# Designing a minibinder for an Acetobacter MobA-like protein

How can a small protein satisfy the backbone hydrogen-bonding groups of an exposed strand while also suiting the hydrophobic and charged side chains around it? That is the problem at this site on the MobA-like NTP transferase domain-containing protein from Acetobacter. Every structure and outcome here is computed, and none rests on binding measurements.

Target sequence: MQGMRAPLFGLVLTGGLSQRMGTDKAALPYAGRPQLVRAFTLLSARVASCFVSLREAQCHDPLRRQYPVIVDTLENCGPTAGLVAAHTAYPEAAWLVLACDMPLMDGASLDALIAARDPRYHAVAFRSAYDGLPEPLCTIWEPPALALLCQQVTAGALSPRKVLTGETTRVLSARNPAVLNNVNTGEERERAVEMMENRRDGVCGE

Starting binder: QIYFSIKFGKNVKVTIILRKDGFSIEIDFRVKIKNLILKAKTIYYFKKPGTEEKIEEFKKIFKERIKKIYKYYKFFN

Computed backbone of the complex, before any changes:
């Protein structure tokens, strides 16, 4: 009964260590839980199958091993490596992607991305408040967009944003732009924690 | 400690690895799209016991998955 749209899978991006923080971002706690656990919980509640994207060196890590994983093998490609690996393993799936450096992301925002899926578009993304371009790391990627990304890699174009700036990307404005805040430094983490503590929302952002 | 490994053509290799606290199933993908060779590995972790039952269930599901993978990449190749 799901032949009208690609099945939606989830991908938590955990590659890359924060050089500014000197620690593994996926392991940093927010509201008493490691960020990887929080991100996986958000995605797995909304998708048919959910995976953790990681580099080969991370495949024995106890935190990541609690989940199914996709090991990327492309070097020096940043988050594109994870997207290409996911498409290679499950070419028929669409992927709801979430990076661990967005700890303020919530279920309502992910639901907005899912609700905006439409056969006319090959990706659904939020507009970044920093530069007005589509955010690539909290995004739904449909198979045609992922196929194009793989083709662009053969031409040396490694940025996922380049695929998303095309006419087939549906761009949304986040109701609360703070959900897109990247946390890469200890100072940014302190601000994110303060924002979580200051929320009056009794409903979990699951 | 590889328990066994099976190749499905040139594109897919399944390896079952015994571990102290369970086993894992690794699926290696190698697919050529135009001039790029794409590689991916998926890993599923299982705790003891039930290894034989998990392997048989995996074989059943994976055979159908392999058909879908070859159909998709044949269309693009």
């Amino acid at each position: 009964m799901q032949g009208m749209r690609a099945p939606l899978f989830g991908l938590v991006l955990t590659g890359g260590l924060s050089q500014r923080m000197g620690t593994d971002k996926a392991a940093l706690p927010y509201a008493g839980r490691p960020q990887l656990v929080r991100a996986f919980t958000l995605l797995s509640a909304r998708v048919a199958s959910c995976f953790v994207s990681l580099r080969e060196a991370q495949c024995h890590d106890p935190l990541r091993r609690q989940y199914p994983v996709i090991v990327d093998t492309l070097e020096n490609c940043g988050p594109t490596a994870g997207l290409v690996a996911a498409h290679t393993a499950y070419p028929e799936a669409a992927w709801l992607v979430l990076a661990c450096d967005m700890p303020l992301m919530d279920g309502a925002s992910l639901d907005a991305l899912i609700a905006a899926r439409d056969p006319r578009y090959h990706a659904v993304a939020f507009r970044s408040a920093y530069d007005g371009l589509p955010e690539p790391l909290c995004t739904i990627w449909e198979p045609p967009a992922l196929a194009l990304l793989c083709q662009q890699v053969t031409a040396g174009a490694l940025s996922p944003r380049k695929v998303l700036t095309g006419e087939t990307t549906r761009v949304l404005s986040a109701r609360n732009p703070a959900v897109l805040n990247n946390v890469n430094t200890g100072e940014e983490r302190e601000r994110a924690v303060e924002m979580m503590e200051n929320r009056r929302d009794g409903v979990c952002g699951e | 400690q590889i328990y066994f490994s099976i190749k499905f053509g040139k594109n897919v290799k399944v390896t079952i690895i015994l571990r102290k606290d369970g086993f894992s199933i690794e699926i290696d993908f190698r697919v050529k799209i135009k001039n790029l060779i794409l590689k991916a590995k998926t890993i599923y972790y299982f705790k003891k016991p039930g290894t034989e039952e998990k392997i048989e269930e995996f074989k059943k599901i994976f055979k159908e998955r392999i058909k879908k993978i070859y159909k998709y990449y044949k269309f693009f190749n």

The binder's fourth strand pairs with the target's strand at Val69 and Val71, while its helix lies by target residues His87 to Glu92. Each round makes substitutions in the parent, the best binder so far, and is compared with it.

## R19Q + Y72V + Y73Q

What happens when an arginine and two helix tyrosines become smaller, neutral residues?

The change is predicted to be tolerated, and the parent stays. Binder Gln19, in a loop, hydrogen-bonds to target Arg65, replacing a like-charge pairing. Val72 and Gln73 give up the tyrosines' contacts with target His87, Thr88 and Pro91. These effects may offset each other.

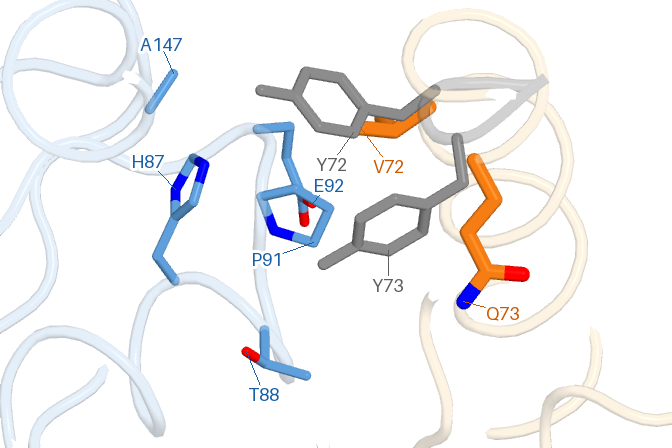
Y72V + Y73Q near target His87, Thr88 and Pro91, with old side chains gray, new ones orange and target residues blue. Dashes in these pictures mark polar contacts in a single prediction; a bond that most other predictions lack is treated as absent in the text.

## R19Y + A40R + Y45R

How does the binder fare with tyrosine in the loop and two arginines in its pairing strand?

It is expected to be a much weaker binder, with no reliable placement on the target. The parent's Ala40 sits against target Ala85 and Thr88, where arginine may not fit. Arg45 would also bring positive charge toward target Arg65.

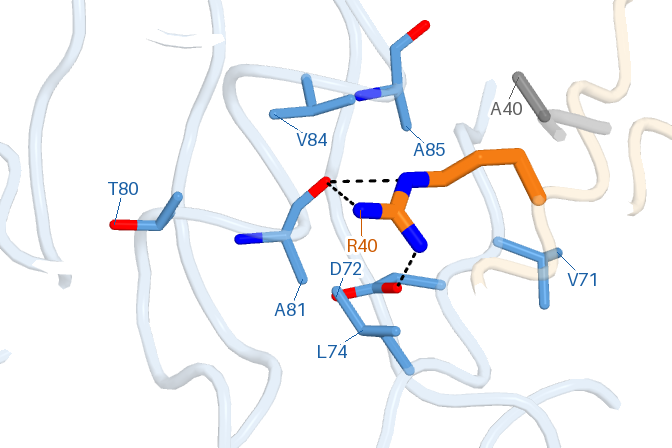
A40R near target Val71, Val84 and Ala85.

## I43M + R65F + Y73L

What comes of three hydrophobic replacements across strand and helix?

Predicted binding is about unchanged, so the parent remains. Binder Met43 keeps the backbone bond to target Val69 and extends to Cys59. Phe65 and Leu73 make no lasting contact, and the salt bridge to target Glu92 disappears, suggesting that it is dispensable here.

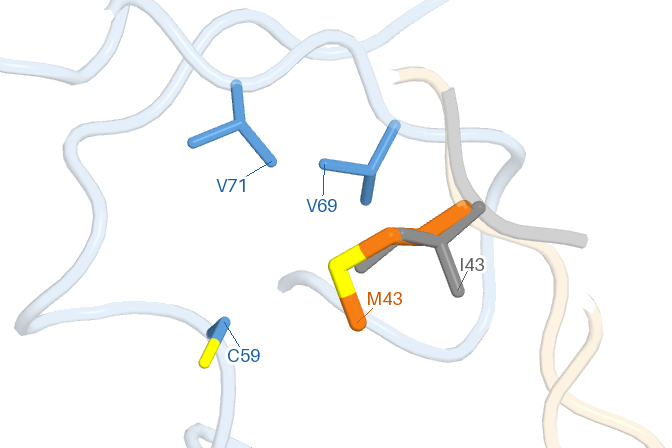
I43M with target Cys59, Val69 and Val71.

## A40G + I43G + R65E

What do two strand glycines and a helix charge reversal do?

The result is a large predicted loss, with no dependable bound structure. Glycine removes the side chains that meet target Ala85, Thr88, Val69 and Val71, and may loosen the strand. Binder Glu65 could also repel target Glu92.

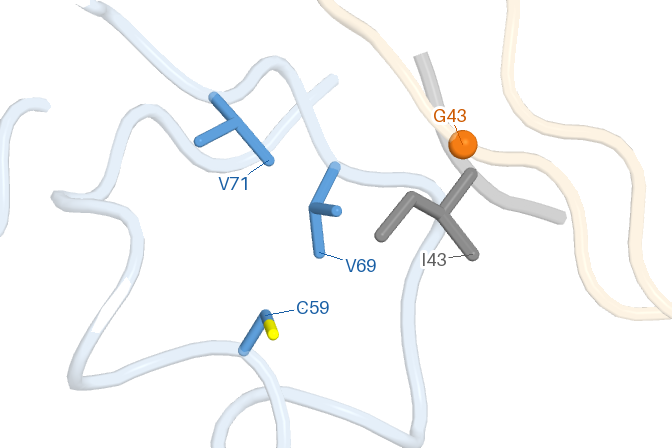
I43G laid onto the parent's pose, beside target Cys59, Val69 and Val71.

## R19N + L36F + K41E

How does a charge reversal in the strand fare alongside asparagine and phenylalanine?

The combination is computed to be strongly unfavorable, and its position on the target is uncertain. The parent's Lys41 forms a salt bridge with target Glu56, so glutamate plausibly turns attraction into repulsion. The other substitutions may contribute.

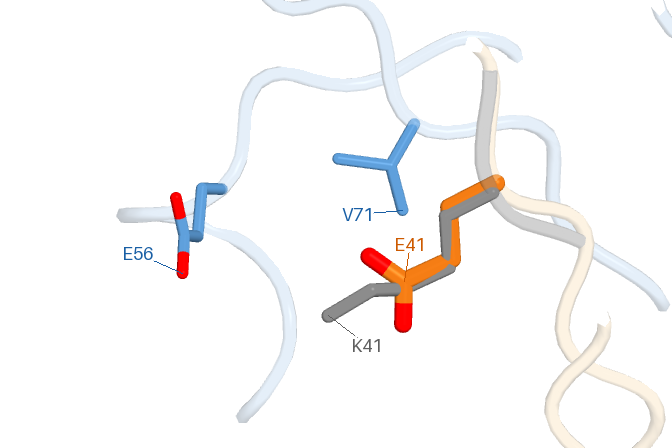
K41E with target Glu56 and Val71.

## I33V + K34N + K68I

What follows from trimming position 33 and replacing two lysines?

This round brings a large predicted gain and becomes the parent. Binder Val33 rests against target Thr154, which isoleucine only grazed. Loop residue Asn34 hydrogen-bonds to that threonine, whereas lysine leaned on target Gln151. On the helix, Ile68 gains contact with target Glu92. A closer fit around Thr154 may help, but no substitution is tested alone.

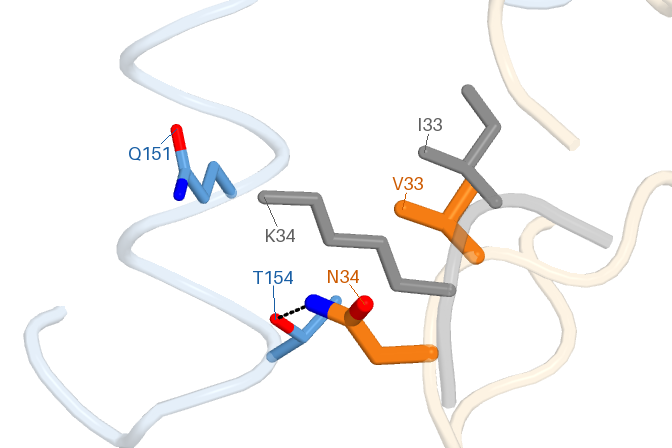
K34N + I33V with target Gln151 and Thr154.

## F29I + A40P + Y44R

What if proline enters the strand while two aromatics are replaced?

The variant is predicted to be severely damaging to binding, and no pose can be trusted. Proline lacks a backbone NH and probably distorts the strand. The rings that meet target Ala89 (from binder Phe29) and target Phe51 and Pro68 (from binder Tyr44) are also gone.

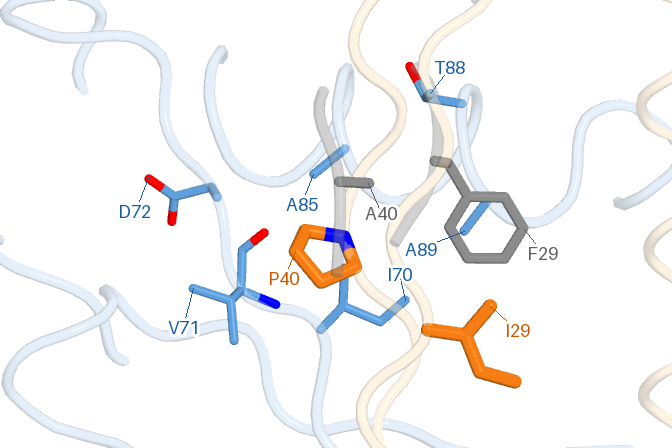
A40P + F29I laid onto the parent's pose, near target Ala85, Thr88 and Ala89.

## R19H + I68L + Y73H

How do two histidines and a leucine compare with the parent?

They are computed to be unfavorable. Binder His19 makes no lasting contact, Leu68 moves from target Glu92 to Phe9 and Tyr90, and His73 bonds to the target backbone at Ala89 instead of Thr88. Binder Tyr44 loses its hydrogen bond to target Tyr90, so a shifted fit may be responsible.

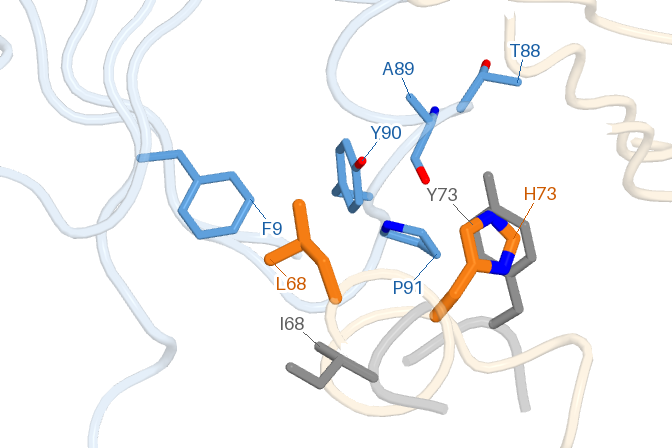
Y73H + I68L near target Phe9, Ala89 and Tyr90, with the old binder laid onto the new pose.

## R65Q + Y72M

What happens with two flexible, neutral side chains on the helix?

A weaker binder is expected. Binder Gln65 hydrogen-bonds to target Tyr90 but loses the Glu92 salt bridge, and Met72 keeps only target Pro91. Binder Ile68 also leaves Glu92. Both substituted positions tolerated change earlier, so their value may depend on the surrounding residues.

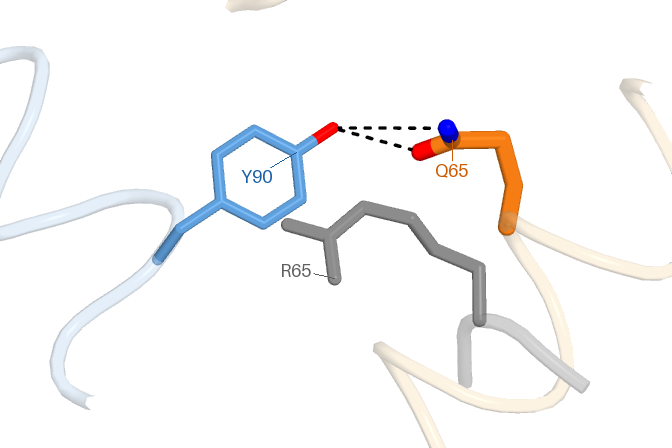
R65Q beside target Tyr90, with the old binder laid onto the new pose.

## V31Q + Y44W + Y73N

What does a larger ring at 44 do together with two amides?

The outcome is a predicted loss. Binder Trp44 still covers target Phe51 and Pro68, but lacks the hydroxyl that bonded to Tyr90. Gln31 reaches target Thr88 and Asn73 bonds to the Ala89 backbone, while the salt bridge to Glu92 is lost. The missing polar links may outweigh the additions.

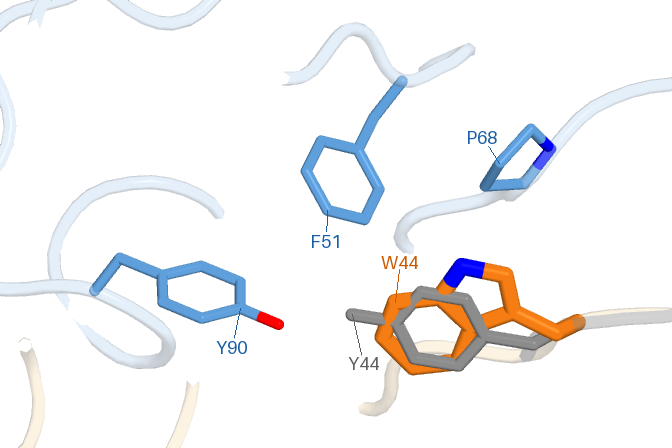
Y44W with target Phe51, Pro68 and Tyr90.

## V33L + Y70L + F76L

How does leucine do at three positions?

The set is predicted to be tolerated, without displacing the parent. Binder Leu33 spreads over target Cys150, Gln151 and Thr154, and position 70 stays out of contact. Leu76 leaves target His87, but binder Tyr72 engages that histidine, perhaps compensating.

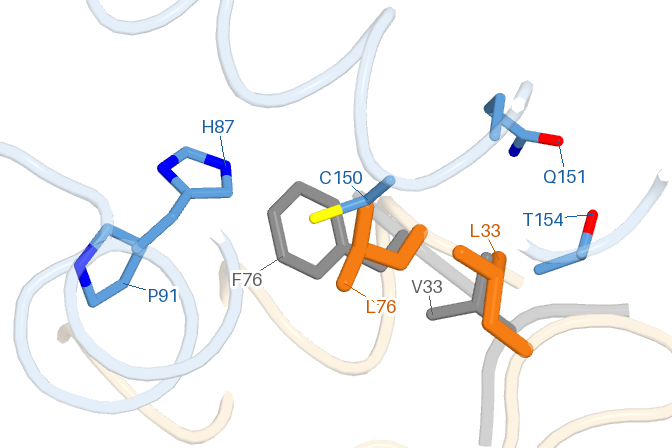
V33L + F76L near target His87, Cys150, Gln151 and Thr154.

## K39Y + I69L + Y73F

What results from a new strand tyrosine and two conservative helix substitutions?

The design is expected to be a far weaker binder. Binder Tyr39 engages target Thr73, and Leu69 and Phe73 meet target Pro91. The hydrogen bond to target Thr88 disappears, as does binder Phe76's contact with His87. These contacts do not explain so large a drop.

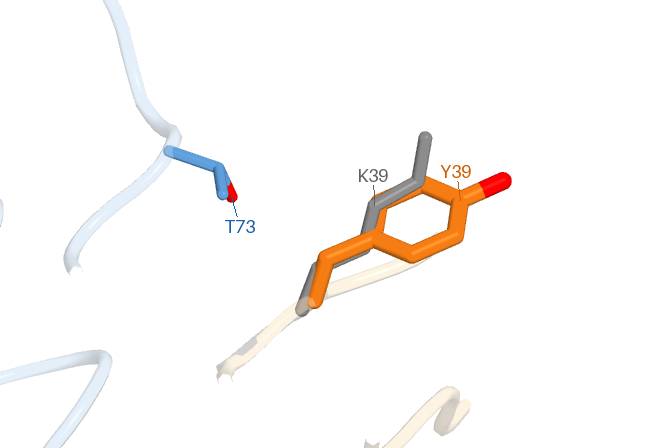
K39Y beside target Thr73.

## V33F + K39I

What does a ring at 33 do when paired with isoleucine at 39?

The pair is predicted to be damaging. Binder Ile39 makes a backbone bond to target Thr73. Phe33 lies on target Cys150 and Gln151 instead of Thr154, and binder Asn34 loses its bond to Thr154. Since leucine was tolerated, the rigid ring may be what disturbs this corner.

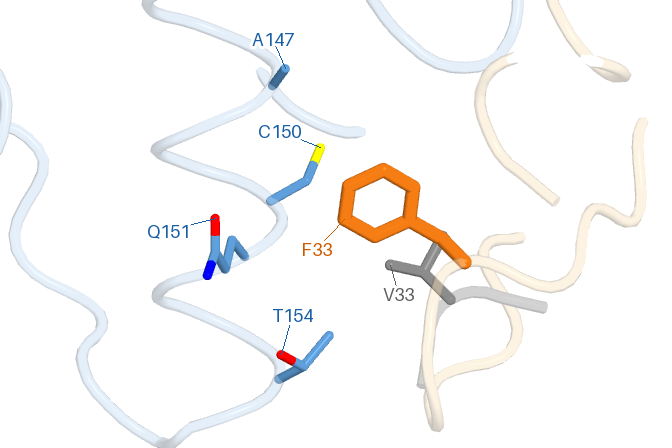
V33F with target Cys150, Gln151 and Thr154.

## L36F + I43L + Y45F

How do three hydrophobic substitutions along the pairing strand fare?

Together they are computed to be unfavorable. Binder Phe36 still meets target Thr154, Leu43 trades target Val71 for Cys59, and Phe45 cannot hydrogen-bond to the Cys59 backbone. That bond also vanished in the tolerated third round, so the cause is unclear.

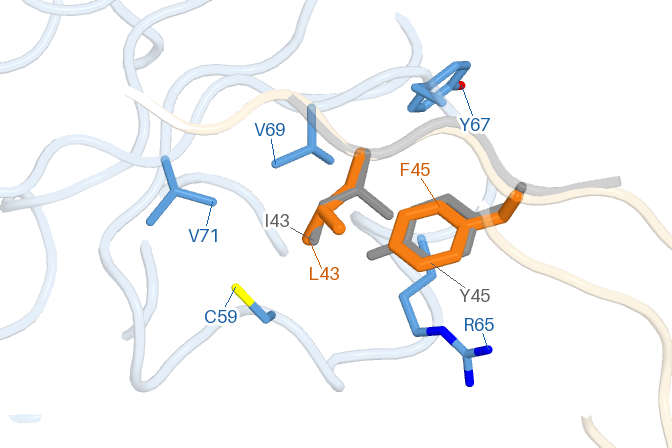
I43L + Y45F near target Cys59, Arg65, Val69 and Val71.

## L36V + I43M

What about a smaller residue at 36 with methionine at 43?

The predicted effect is neutral, and the parent is kept. Binder Val36 holds target Thr154, while Met43 trades target Val71 for Cys59 and keeps the Val69 backbone bond. Binder Tyr45 loses its bond to Cys59. Neither that bond nor the side-chain contact from 43 to Val71 appears essential.

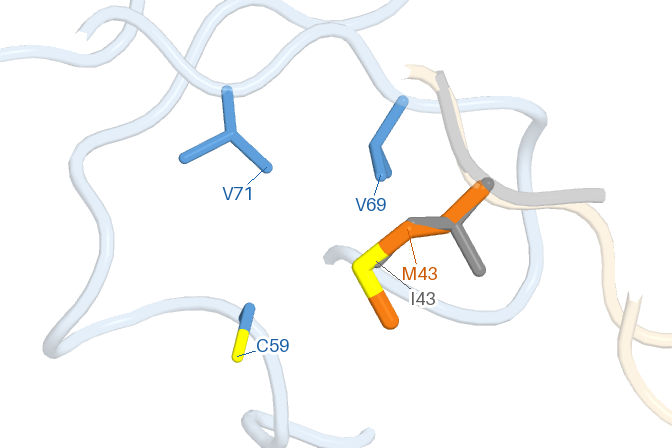
I43M with target Cys59, Val69 and Val71.

## L36I + Y45W

What happens with isoleucine and tryptophan at opposite ends of the strand?

The pair is predicted to be advantageous and becomes the parent. Binder Ile36 maintains contact with target Thr154. Trp45 stays against target Arg65 and hydrogen-bonds to the backbone of Arg65 and Tyr67, where tyrosine bonded to Cys59. The broad indole may anchor this end better, though isoleucine's preference for strands could also contribute.

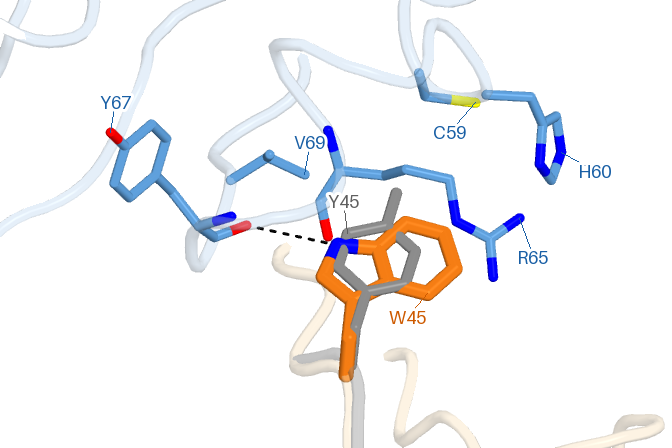
Y45W near target Cys59, Arg65 and Tyr67.

## What does this target want from a binder?

The best design carries I33V + K34N + L36I + Y45W + K68I. It is expected to be a much stronger binder than the start, and its interface is modelled with confidence.

Final binder: QIYFSIKFGKNVKVTIILRKDGFSIEIDFRVKVNNIILKAKTIYWFKKPGTEEKIEEFKKIFKERIKIIYKYYKFFN

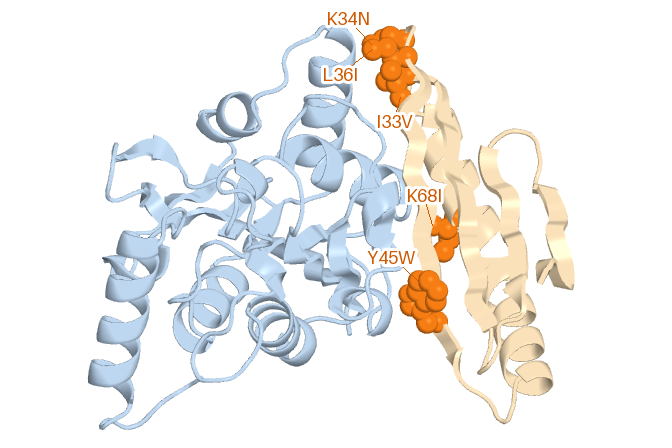
The final complex, with the target pale blue, the binder pale orange and the substituted side chains as orange spheres.

Because substitutions come in groups, preferences at single positions are inferences. The predictions favor an intact strand, with binder positions 41 and 43 bonding to the backbone of target Val71 and Val69. Along it they favor a small Ala40 against target Ala85 and Thr88, a positive Lys41 facing target Glu56, and isoleucine or methionine at 43. Aromatics that also hydrogen-bond suit the strand's end: Tyr44 toward target Tyr90, and Trp45 toward target Arg65 and Tyr67.

Around target Thr154, the predictions favor aliphatic residues at binder positions 33 and 36, with a polar Asn34 between them. The binder's helix is more forgiving, although the best design keeps Arg65, Ile68, Tyr72 and Tyr73 against target residues Thr88 to Glu92.

The substitutions to avoid, all seen only in predicted losses, include glycine or proline in the pairing strand, arginine at 40, 44 or 45, glutamate facing the target's glutamates, phenylalanine at 33 or 36, and hydrophobic replacements for Lys39.